A binder for this site has to cover hydrophobic side chains scattered among lysine-rich loops, while leaving the nearby charges either paired or in water. The target is an Nmd3 N-terminal domain-containing protein from the Parcubacteria group, and the binder is an 81-residue miniprotein. Every structure and binding effect described here is predicted, not measured.

Target sequence: MRLTNKPYPSRFKDRQELKAKKGLKVCKSCQAVFYKKSWHHPGPEQSMVQDKSHLKPKTYNLKPSLCPACQMIKNHQFEGEIAITNFSENYPQELINLIKNFCQRAYEIDPMDRLIGIKKTKDGLIITTTENQLAVKLAKKIKDVFKKVQIKISYSSEPSEVVHIKLIMSS

Starting binder sequence: GEEEIIVFPNPSEEELKLNEEQFEKALEMLSEGLANPDKEEEIMERYIAEAESEKEKELFRRFFNRSSAFFSDIIKDINSQ

Folding the sequences together gives this model.
Amino acid sequence: MRLTNKPYPSRFKDRQELKAKKGLKVCKSCQAVFYKKSWHHPGPEQSMVQDKSHLKPKTYNLKPSLCPACQMIKNHQFEGEIAITNFSENYPQELINLIKNFCQRAYEIDPMDRLIGIKKTKDGLIITTTENQLAVKLAKKIKDVFKKVQIKISYSSEPSEVVHIKLIMSS
Amino acid sequence: GEEEIIVFPNPSEEELKLNEEQFEKALEMLSEGLANPDKEEEIMERYIAEAESEKEKELFRRFFNRSSAFFSDIIKDINSQ
């Protein structure tokens, strides 16, 4: 999986989008909407058809875009990686469920927090995420749930926003 | 030995490329409806009548059906204060 570090997206992109006139950017892939300096989930699908007569007529500029998370995934990039090693040859379903559930809850709060994938290795797993802090929080949760887990955290040196986490399990 | 366990589907490059023009038209439909809330269904029917494929018609219907709660909450939040 390709690693790329670009500090641009969070700070510079937010400033540029703040200067846009009354406009909403809509991600063409996940349909997240950018307003008030951040990306937000769209509302519920198909169950919330409502009369819009309560809205005042206004001109809104809806612009197509690709959100940073979808851009990163399209480019085969990530900012978080967890390598779990020294694990038995069978992965307990408890660990897989923990990873999926933790990341799903994070995604529900922030559309930029994505679990990209889980890959089996000989003696463990490789987990990738869009956000480095999602990986950090997930790794700490795994350590809290599974006893005798050694955690080692390192960041890429350039441009320094990718975290690489090693979780060494005790058999 | 190595295998991938995919949790969430990601869009393919072909899906992104194929829908770009249609997505822009759907956003134009929504913008027009927000400016003319009395005529939302009439506007959707026009876009559907001009659509080039059944796939495009379904896209317009899907966006119309998702729009009311979706954008009203965001617009209310933007317009507060």
């Amino acid at each position: 999986m390709r690693l790329t570090n670009k500090p641009y997206p969070s700070r510079f992109k937010d400033r540029q989008e703040l200067k846009a006139k009354k406009g909403l950017k809509v991600c063409k892939s996940c349909q997240a909407v950018f307003y008030k300096k951040s990306w937000h989930h769209p509302g519920p699908e198909q169950s919330m058809v409502q009369d819009k007569s309560h809205l005042k007529p206004k001109t809104y500029n809806l612009k197509p875009s690709l959100c940073p998370a979808c851009q990163m995934i399209k480019n085969h990039q990530f900012e978080g990686e967890i390598a779990i090693t020294n694990f038995s040859e069978n992965y307990p379903q408890e660990l897989i469920n923990l990873i999926k559930n933790f990341c799903q809850r994070a995604y529900e709060i922030d559309p930029m927090d994505r679990l990209i994938g889980i890959k089996k290795t000989k003696d463990g797993l490789i987990i990738t995420t869009t956000e480095n802090q999602l990986a950090v929080k997930l790794a700490k949760k795994i350590k809290d749930v599974f006893k005798k887990v050694q955690i080692k955290i390192s960041y890429s040196s350039e441009p320094s926003e990718v975290v690489h986490i090693k979780l060494i399990m005790s058999s | 030995g190595e295998e991938e366990i995919i949790v969430f589907p990601n869009p393919s490059e072909e899906e992104l490329k194929l829908n770009e023009e249609q997505f822009e038209k759907a956003l134009e439909m929504l913008s027009e409806g927000l400016a003319n809330p009395d005529k939302e269904e009439e506007i959707m029917e026009r876009y559907i009548a001009e659509a080039e494929s059944e796939k495009e018609k379904e896209l317009f219907r899907r966006f119309f059906n998702r729009s009311s709660a979706f954008f009203s909450d965001i617009i209310k939040d933007i317009n507060s204060q």

Labels such as K28 always denote target residues, while binder residues are given by position. Each round alters the running best, initially the starting binder.

Round 1. In helix 4, R at position 66 hydrogen-bonds to Q31 and forms a salt bridge with E45, while I at position 74 contacts L24, V33 and Y35. What is the net effect on binding of R to K at position 66 with I to T at position 74?

Result: No net effect is predicted, so the running best stands. K keeps both partners, as expected from its shared charge. T retains only Y35, suggesting some tolerance for a smaller side chain.

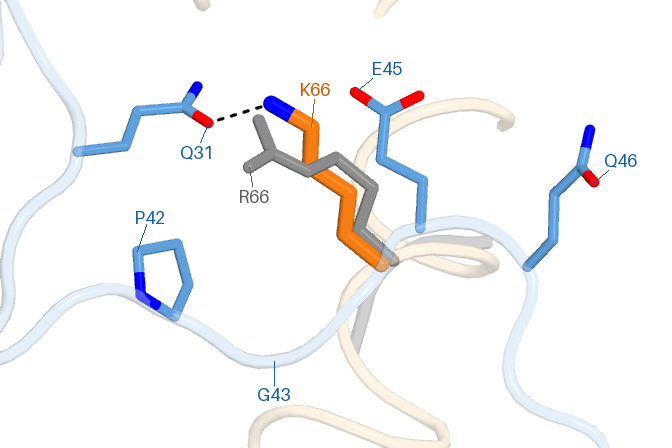
R to K at position 66, with the old side chain gray, the new one orange, and target residues including Q31 and E45 blue. Each close-up shows one of several predicted models, with close polar atoms joined by dashes; the text counts only contacts that most of the models share.

Round 2. In helix 2, E at position 20 pairs with K28, and F at position 23 rests against V26, C27, K28 and P64. Would a variant with E to R at position 20 and F to Y at position 23 beat the running best?

Result: Probably not; it is predicted to fall short and is dropped. It cannot be placed reliably on the target. R may repel K28, or the added hydroxyl may suit the largely nonpolar patch poorly.

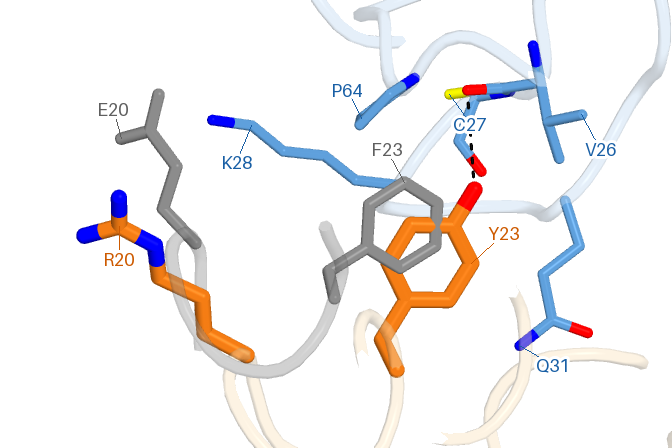
E to R at position 20 and F to Y at position 23, with V26, K28 and P64.

Round 3. I at position 5, in the binder's strand, contacts I118 and K120 and shares a backbone hydrogen bond with I118. I at position 75, in helix 4, touches Y60. Is binding better after I to V at both positions, or not?

Result: Not better; predicted binding is about unchanged, and neither substitution is kept. Position 75 still reaches Y60, but position 5 only grazes I118 and K119. Elsewhere, bonds to E45 and K58 disappear. The contacts do not explain why these losses cost so little.

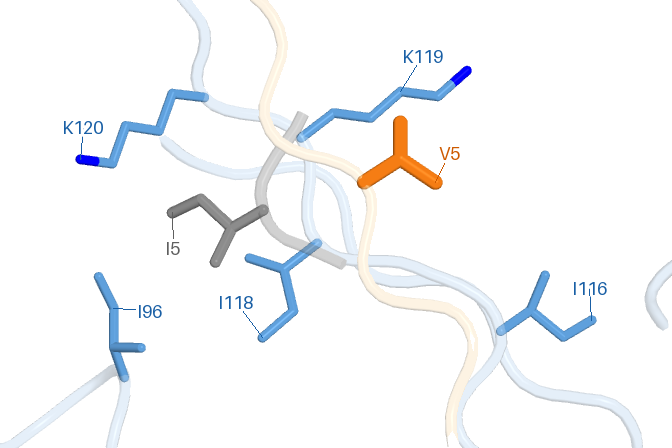
I to V at position 5, with I118, K119 and K120.

Round 4. S at position 31, in helix 2, hydrogen-bonds to the Y60 backbone, and N at position 79, in helix 4, to K58. What is the net effect of S to A at position 31 with N to D at position 79?

Result: A net gain in predicted binding, making this the running best. A settles against L62 and D forms a salt bridge with K58, while position 27 loses K63. The new nonpolar contact, the charge pair or both could be responsible.

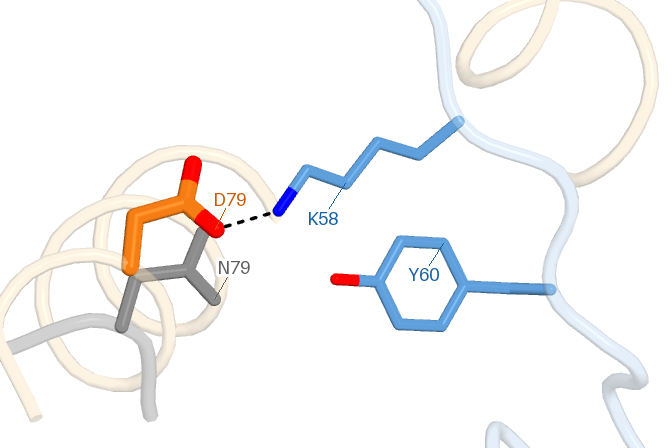
N to D at position 79, with K58 and Y60.

Round 5. G at position 1 brushes K122. L at position 34, in helix 2, lies against Y60 and shares a backbone hydrogen bond with K58. Would G to Y at position 1 with L to S at position 34 outdo the running best?

Result: Probably not; it is predicted to fall far short and is discarded. No dependable binding arrangement emerges. Small, polar S may leave Y60 uncovered, though this round cannot separate the substitutions.

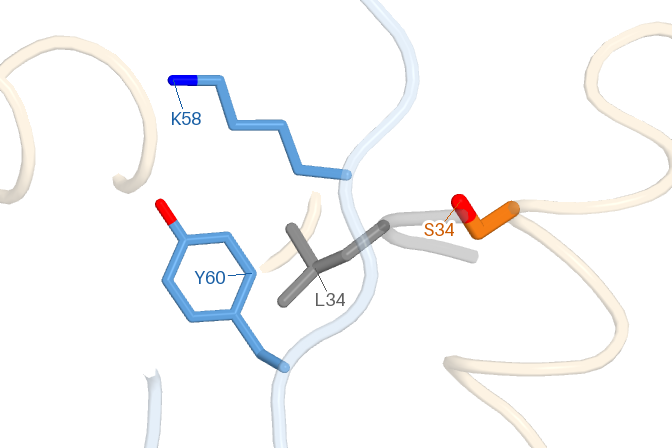
L to S at position 34, overlaid on the earlier design's pose, with K58 and Y60.

Round 6. E at position 41, in helix 3, has no lasting target contact, while D at position 79 pairs with K58. Is binding better after E to R at position 41 and D to Q at position 79?

Result: Not better; modelled binding is about the same, and the running best stays. R finds no steady partner, Q hydrogen-bonds to Y60 and the K56 backbone, and position 3 gains a salt bridge with K119. These bonds may compensate for the lost pairing with K58.

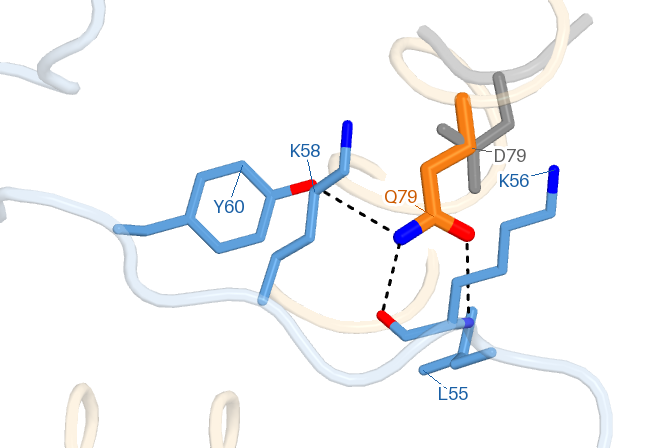
D to Q at position 79, with K56, K58 and Y60.

Round 7. F at position 71, in helix 4, meets the hydrophobic L24, V33 and L62. What is the net effect of F to L at position 71?

Result: A predicted net gain, and the substitution is carried forward. L keeps V33 and L62 but releases L24. Elsewhere, the binder gains contacts with L55, Y60 and E45, and loses its P57 contact and backbone hydrogen bonds to K58. The smaller side chain may let the helices settle more comfortably.

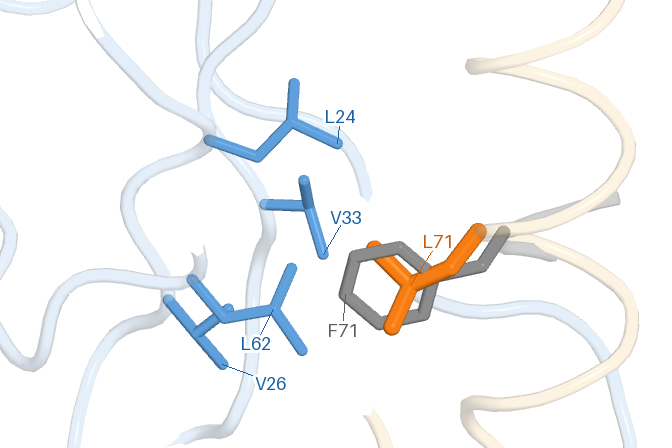
F to L at position 71, with L24, V33 and L62.

Round 8. The neighbouring F at position 70 touches V33, H40, H41 and P42. If built, would the variant with F to L at position 70 beat the running best?

Result: Probably not; computed binding is far worse, so F stays. L reaches only P42, and the binder shifts, losing the contacts gained in round 7. The broad aromatic ring apparently spans a surface that L cannot.

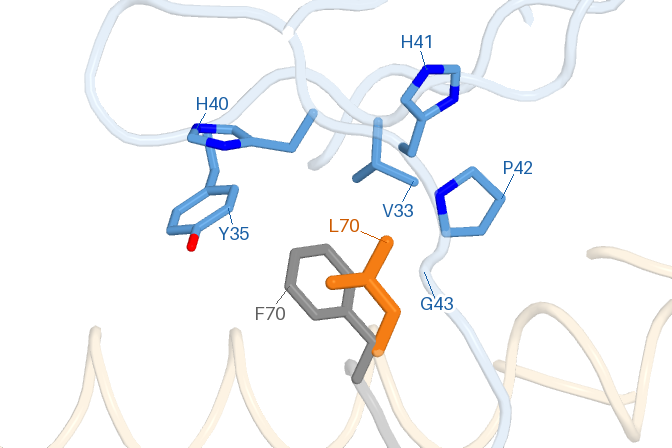
F to L at position 70, with V33, H40, H41 and P42.

Round 9. L at position 34 now contacts L55 and Y60, and E at position 41 touches M48. Is binding better after L to A at position 34 and E to Q at position 41, or not?

Result: It is predicted to be far worse, and both substitutions are dropped. The binder's placement becomes uncertain. As in round 5, shortening position 34 is a plausible cause, but a second substitution clouds the inference.

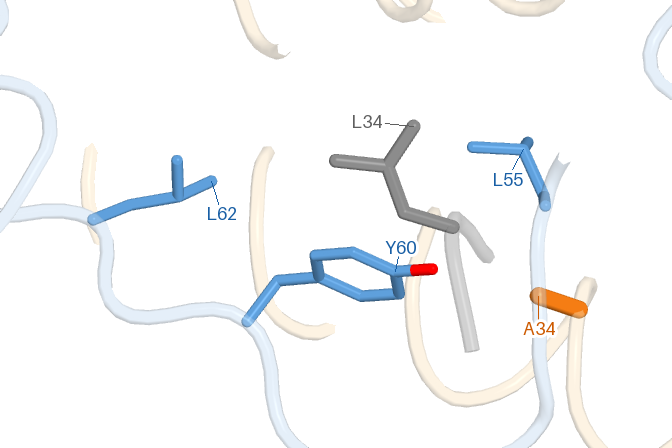
L to A at position 34, overlaid on the earlier design's pose, with L55, Y60 and L62.

Round 10. In loops flanking the binder's strand, E at position 3 grazes K120, and F at position 8 grazes L115 and I116. What is the net effect of E to H at position 3 with F to Y at position 8?

Result: Essentially none is predicted, and the running best is unchanged. H brushes K120, Y brushes G117 and I118, and position 62 loses E45. Such glancing contacts probably contribute little either way.

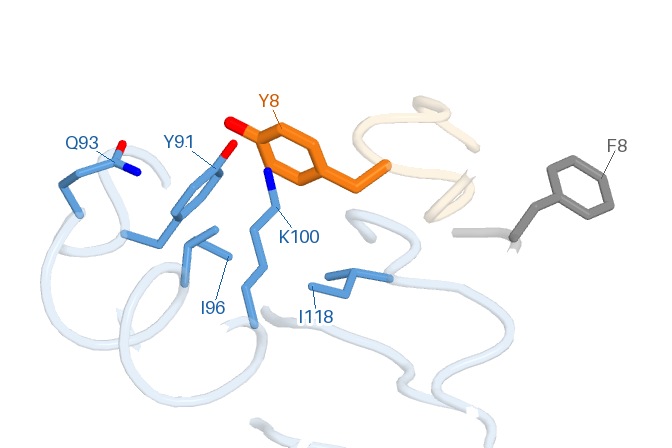
F to Y at position 8, the old binder overlaid on the new pose, with I96, K100 and I118.

Round 11. E at position 4, in the strand, lightly touches K119, while I at position 74 contacts L24, V33 and Y35. Would E to Q at position 4 with I to Y at position 74 beat the running best?

Result: Probably not; predicted binding is far weaker, and the variant is set aside. Q gains a backbone hydrogen bond with K120. Y keeps Y35 but trades L24 and V33 for H40, and helix 2 loses contacts with L55 and Y60. Since T was tolerated here, excess bulk is a likelier cause than losing L24 and V33, although position 4 may contribute.

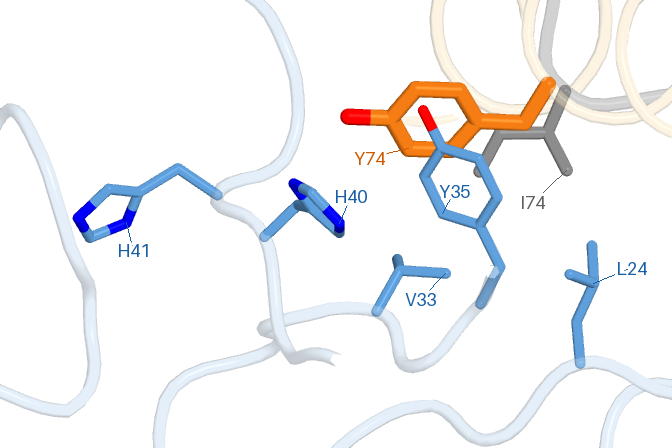
I to Y at position 74, with L24, V33, Y35 and H40.

Round 12. L at position 34 rests against L55 and Y60. Is binding better after L to A at position 34 alone?

Result: No, modelled binding is far worse, so L remains. Again there is no reliable placement. This substitution is sufficient for a large loss, probably because a methyl group cannot cover L55 and Y60, which also fits rounds 5 and 9.

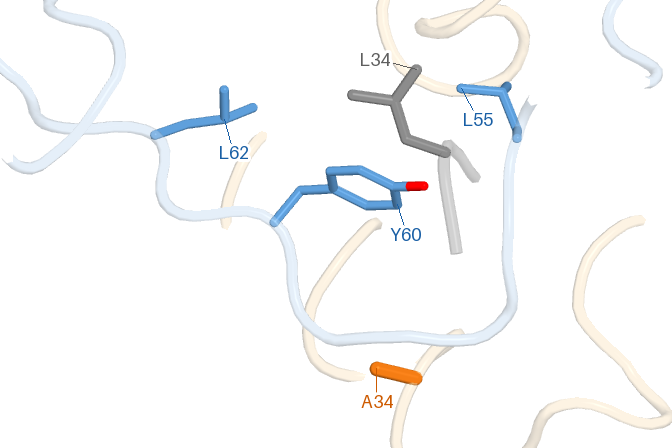
L to A at position 34, superimposed on the earlier design's pose, with L55, Y60 and L62.

Round 13. L at position 30, in helix 2, contacts L62, and F at position 63, in helix 4, contacts Q31. What is the net effect of L to R at position 30 with F to S at position 63?

Result: A large predicted loss, and neither is kept. No convincing complex forms. A charge beside L62 or the missing ring could disrupt the interface, or perhaps the binder's own helix packing.

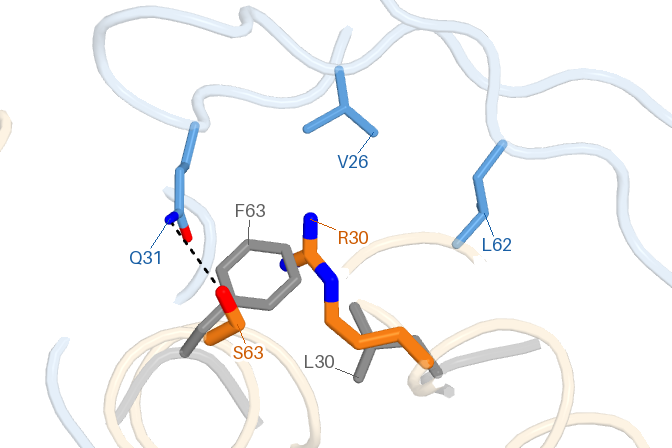
L to R at position 30 and F to S at position 63, with V26, Q31 and L62.

Round 14. E at position 40, in helix 3, lies against M48 and forms a salt bridge with K52. Would E to Y at position 40 improve on the running best?

Result: Probably not; it is expected to bind far more weakly, so E stays. Y only skims V49, and positions 68 and 72 also lose K52. The carboxylate may hold that lysine where several binder residues can reach it.

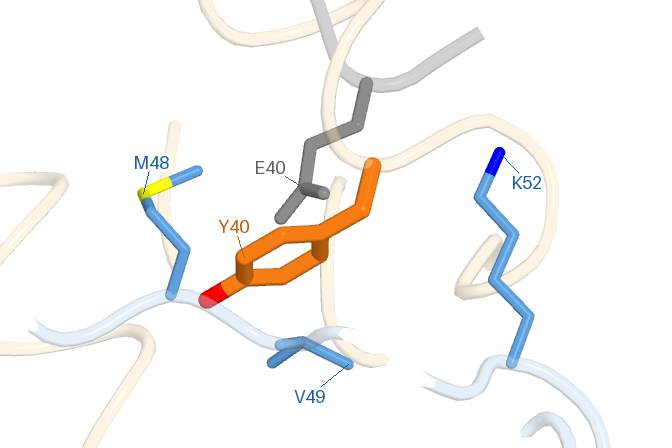
E to Y at position 40, with M48, V49 and K52.

Round 15. V at position 7, in a loop, grazes I116, G117 and I118, while S at position 67, in helix 4, grazes P42. Is binding better after V to P at position 7 and S to H at position 67, or not?

Result: Better, yes, by prediction, and this becomes the running best. H contacts Q31 and P42 and hydrogen-bonds to the Q31 backbone, while P only brushes K100. Positions 34 and 74 lose L55 and V33, respectively. H may fill a gap and P may stiffen its loop, but neither is tested alone.

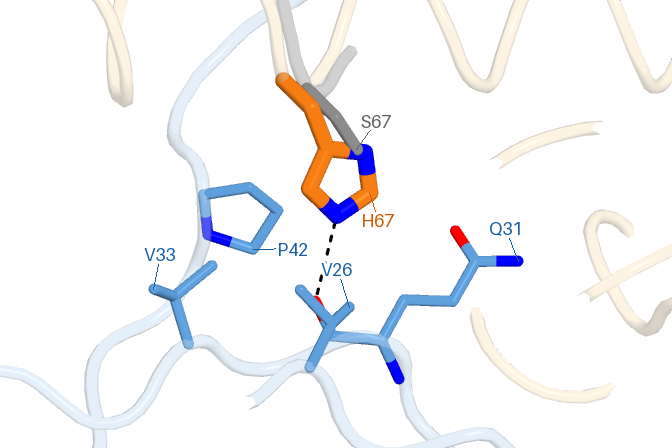
S to H at position 67, with Q31, V33 and P42.

Round 16. S at position 68, in helix 4, hydrogen-bonds to K52. What is the net effect of S to V at position 68?

Result: No net effect is predicted, and S is retained. V lacks the hydroxyl and scarcely reaches K52. That bond may be dispensable, or new contacts elsewhere with I96, K100 and P57 may offset it and losses at Y60, E45 and Q46.

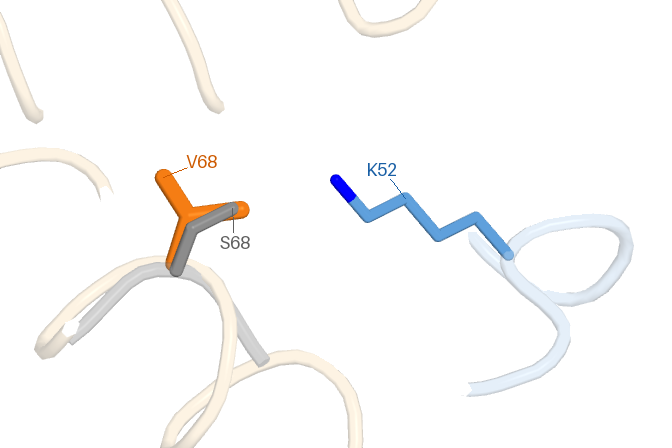
S to V at position 68, with K52.

The best design overall carries V to P at position 7, S to A at position 31, S to H at position 67, F to L at position 71 and N to D at position 79. It is predicted to bind far better than the start, with a confidently modelled interface.

Final binder sequence: GEEEIIPFPNPSEEELKLNEEQFEKALEMLAEGLANPDKEEEIMERYIAEAESEKEKELFRRFFNRHSAFLSDIIKDIDSQ

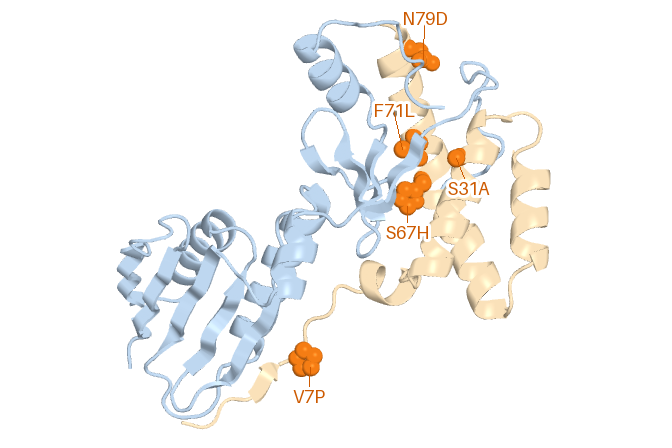
The whole final complex, with the target pale blue, the binder pale orange and side chains that differ from the start as orange spheres.

The predictions favor a binder whose helices 2 and 4 cover the target's hydrophobic residues with carefully sized side chains: L at position 34 against Y60, aromatic F at position 70 across V33, H40 and P42, and the smaller L at position 71 against V33 and L62. They also favor acidic E at position 40 opposite K52. A at position 31 with D at position 79, and P at position 7 with H at position 67, are supported only as pairs.

They argue against shrinking position 34, removing the ring at position 70 or replacing the acid at position 40 with Y. Paired substitutions also cast doubt on bulky Y at position 74, R at positions 20 and 30, and more polar replacements for F at positions 23 and 63.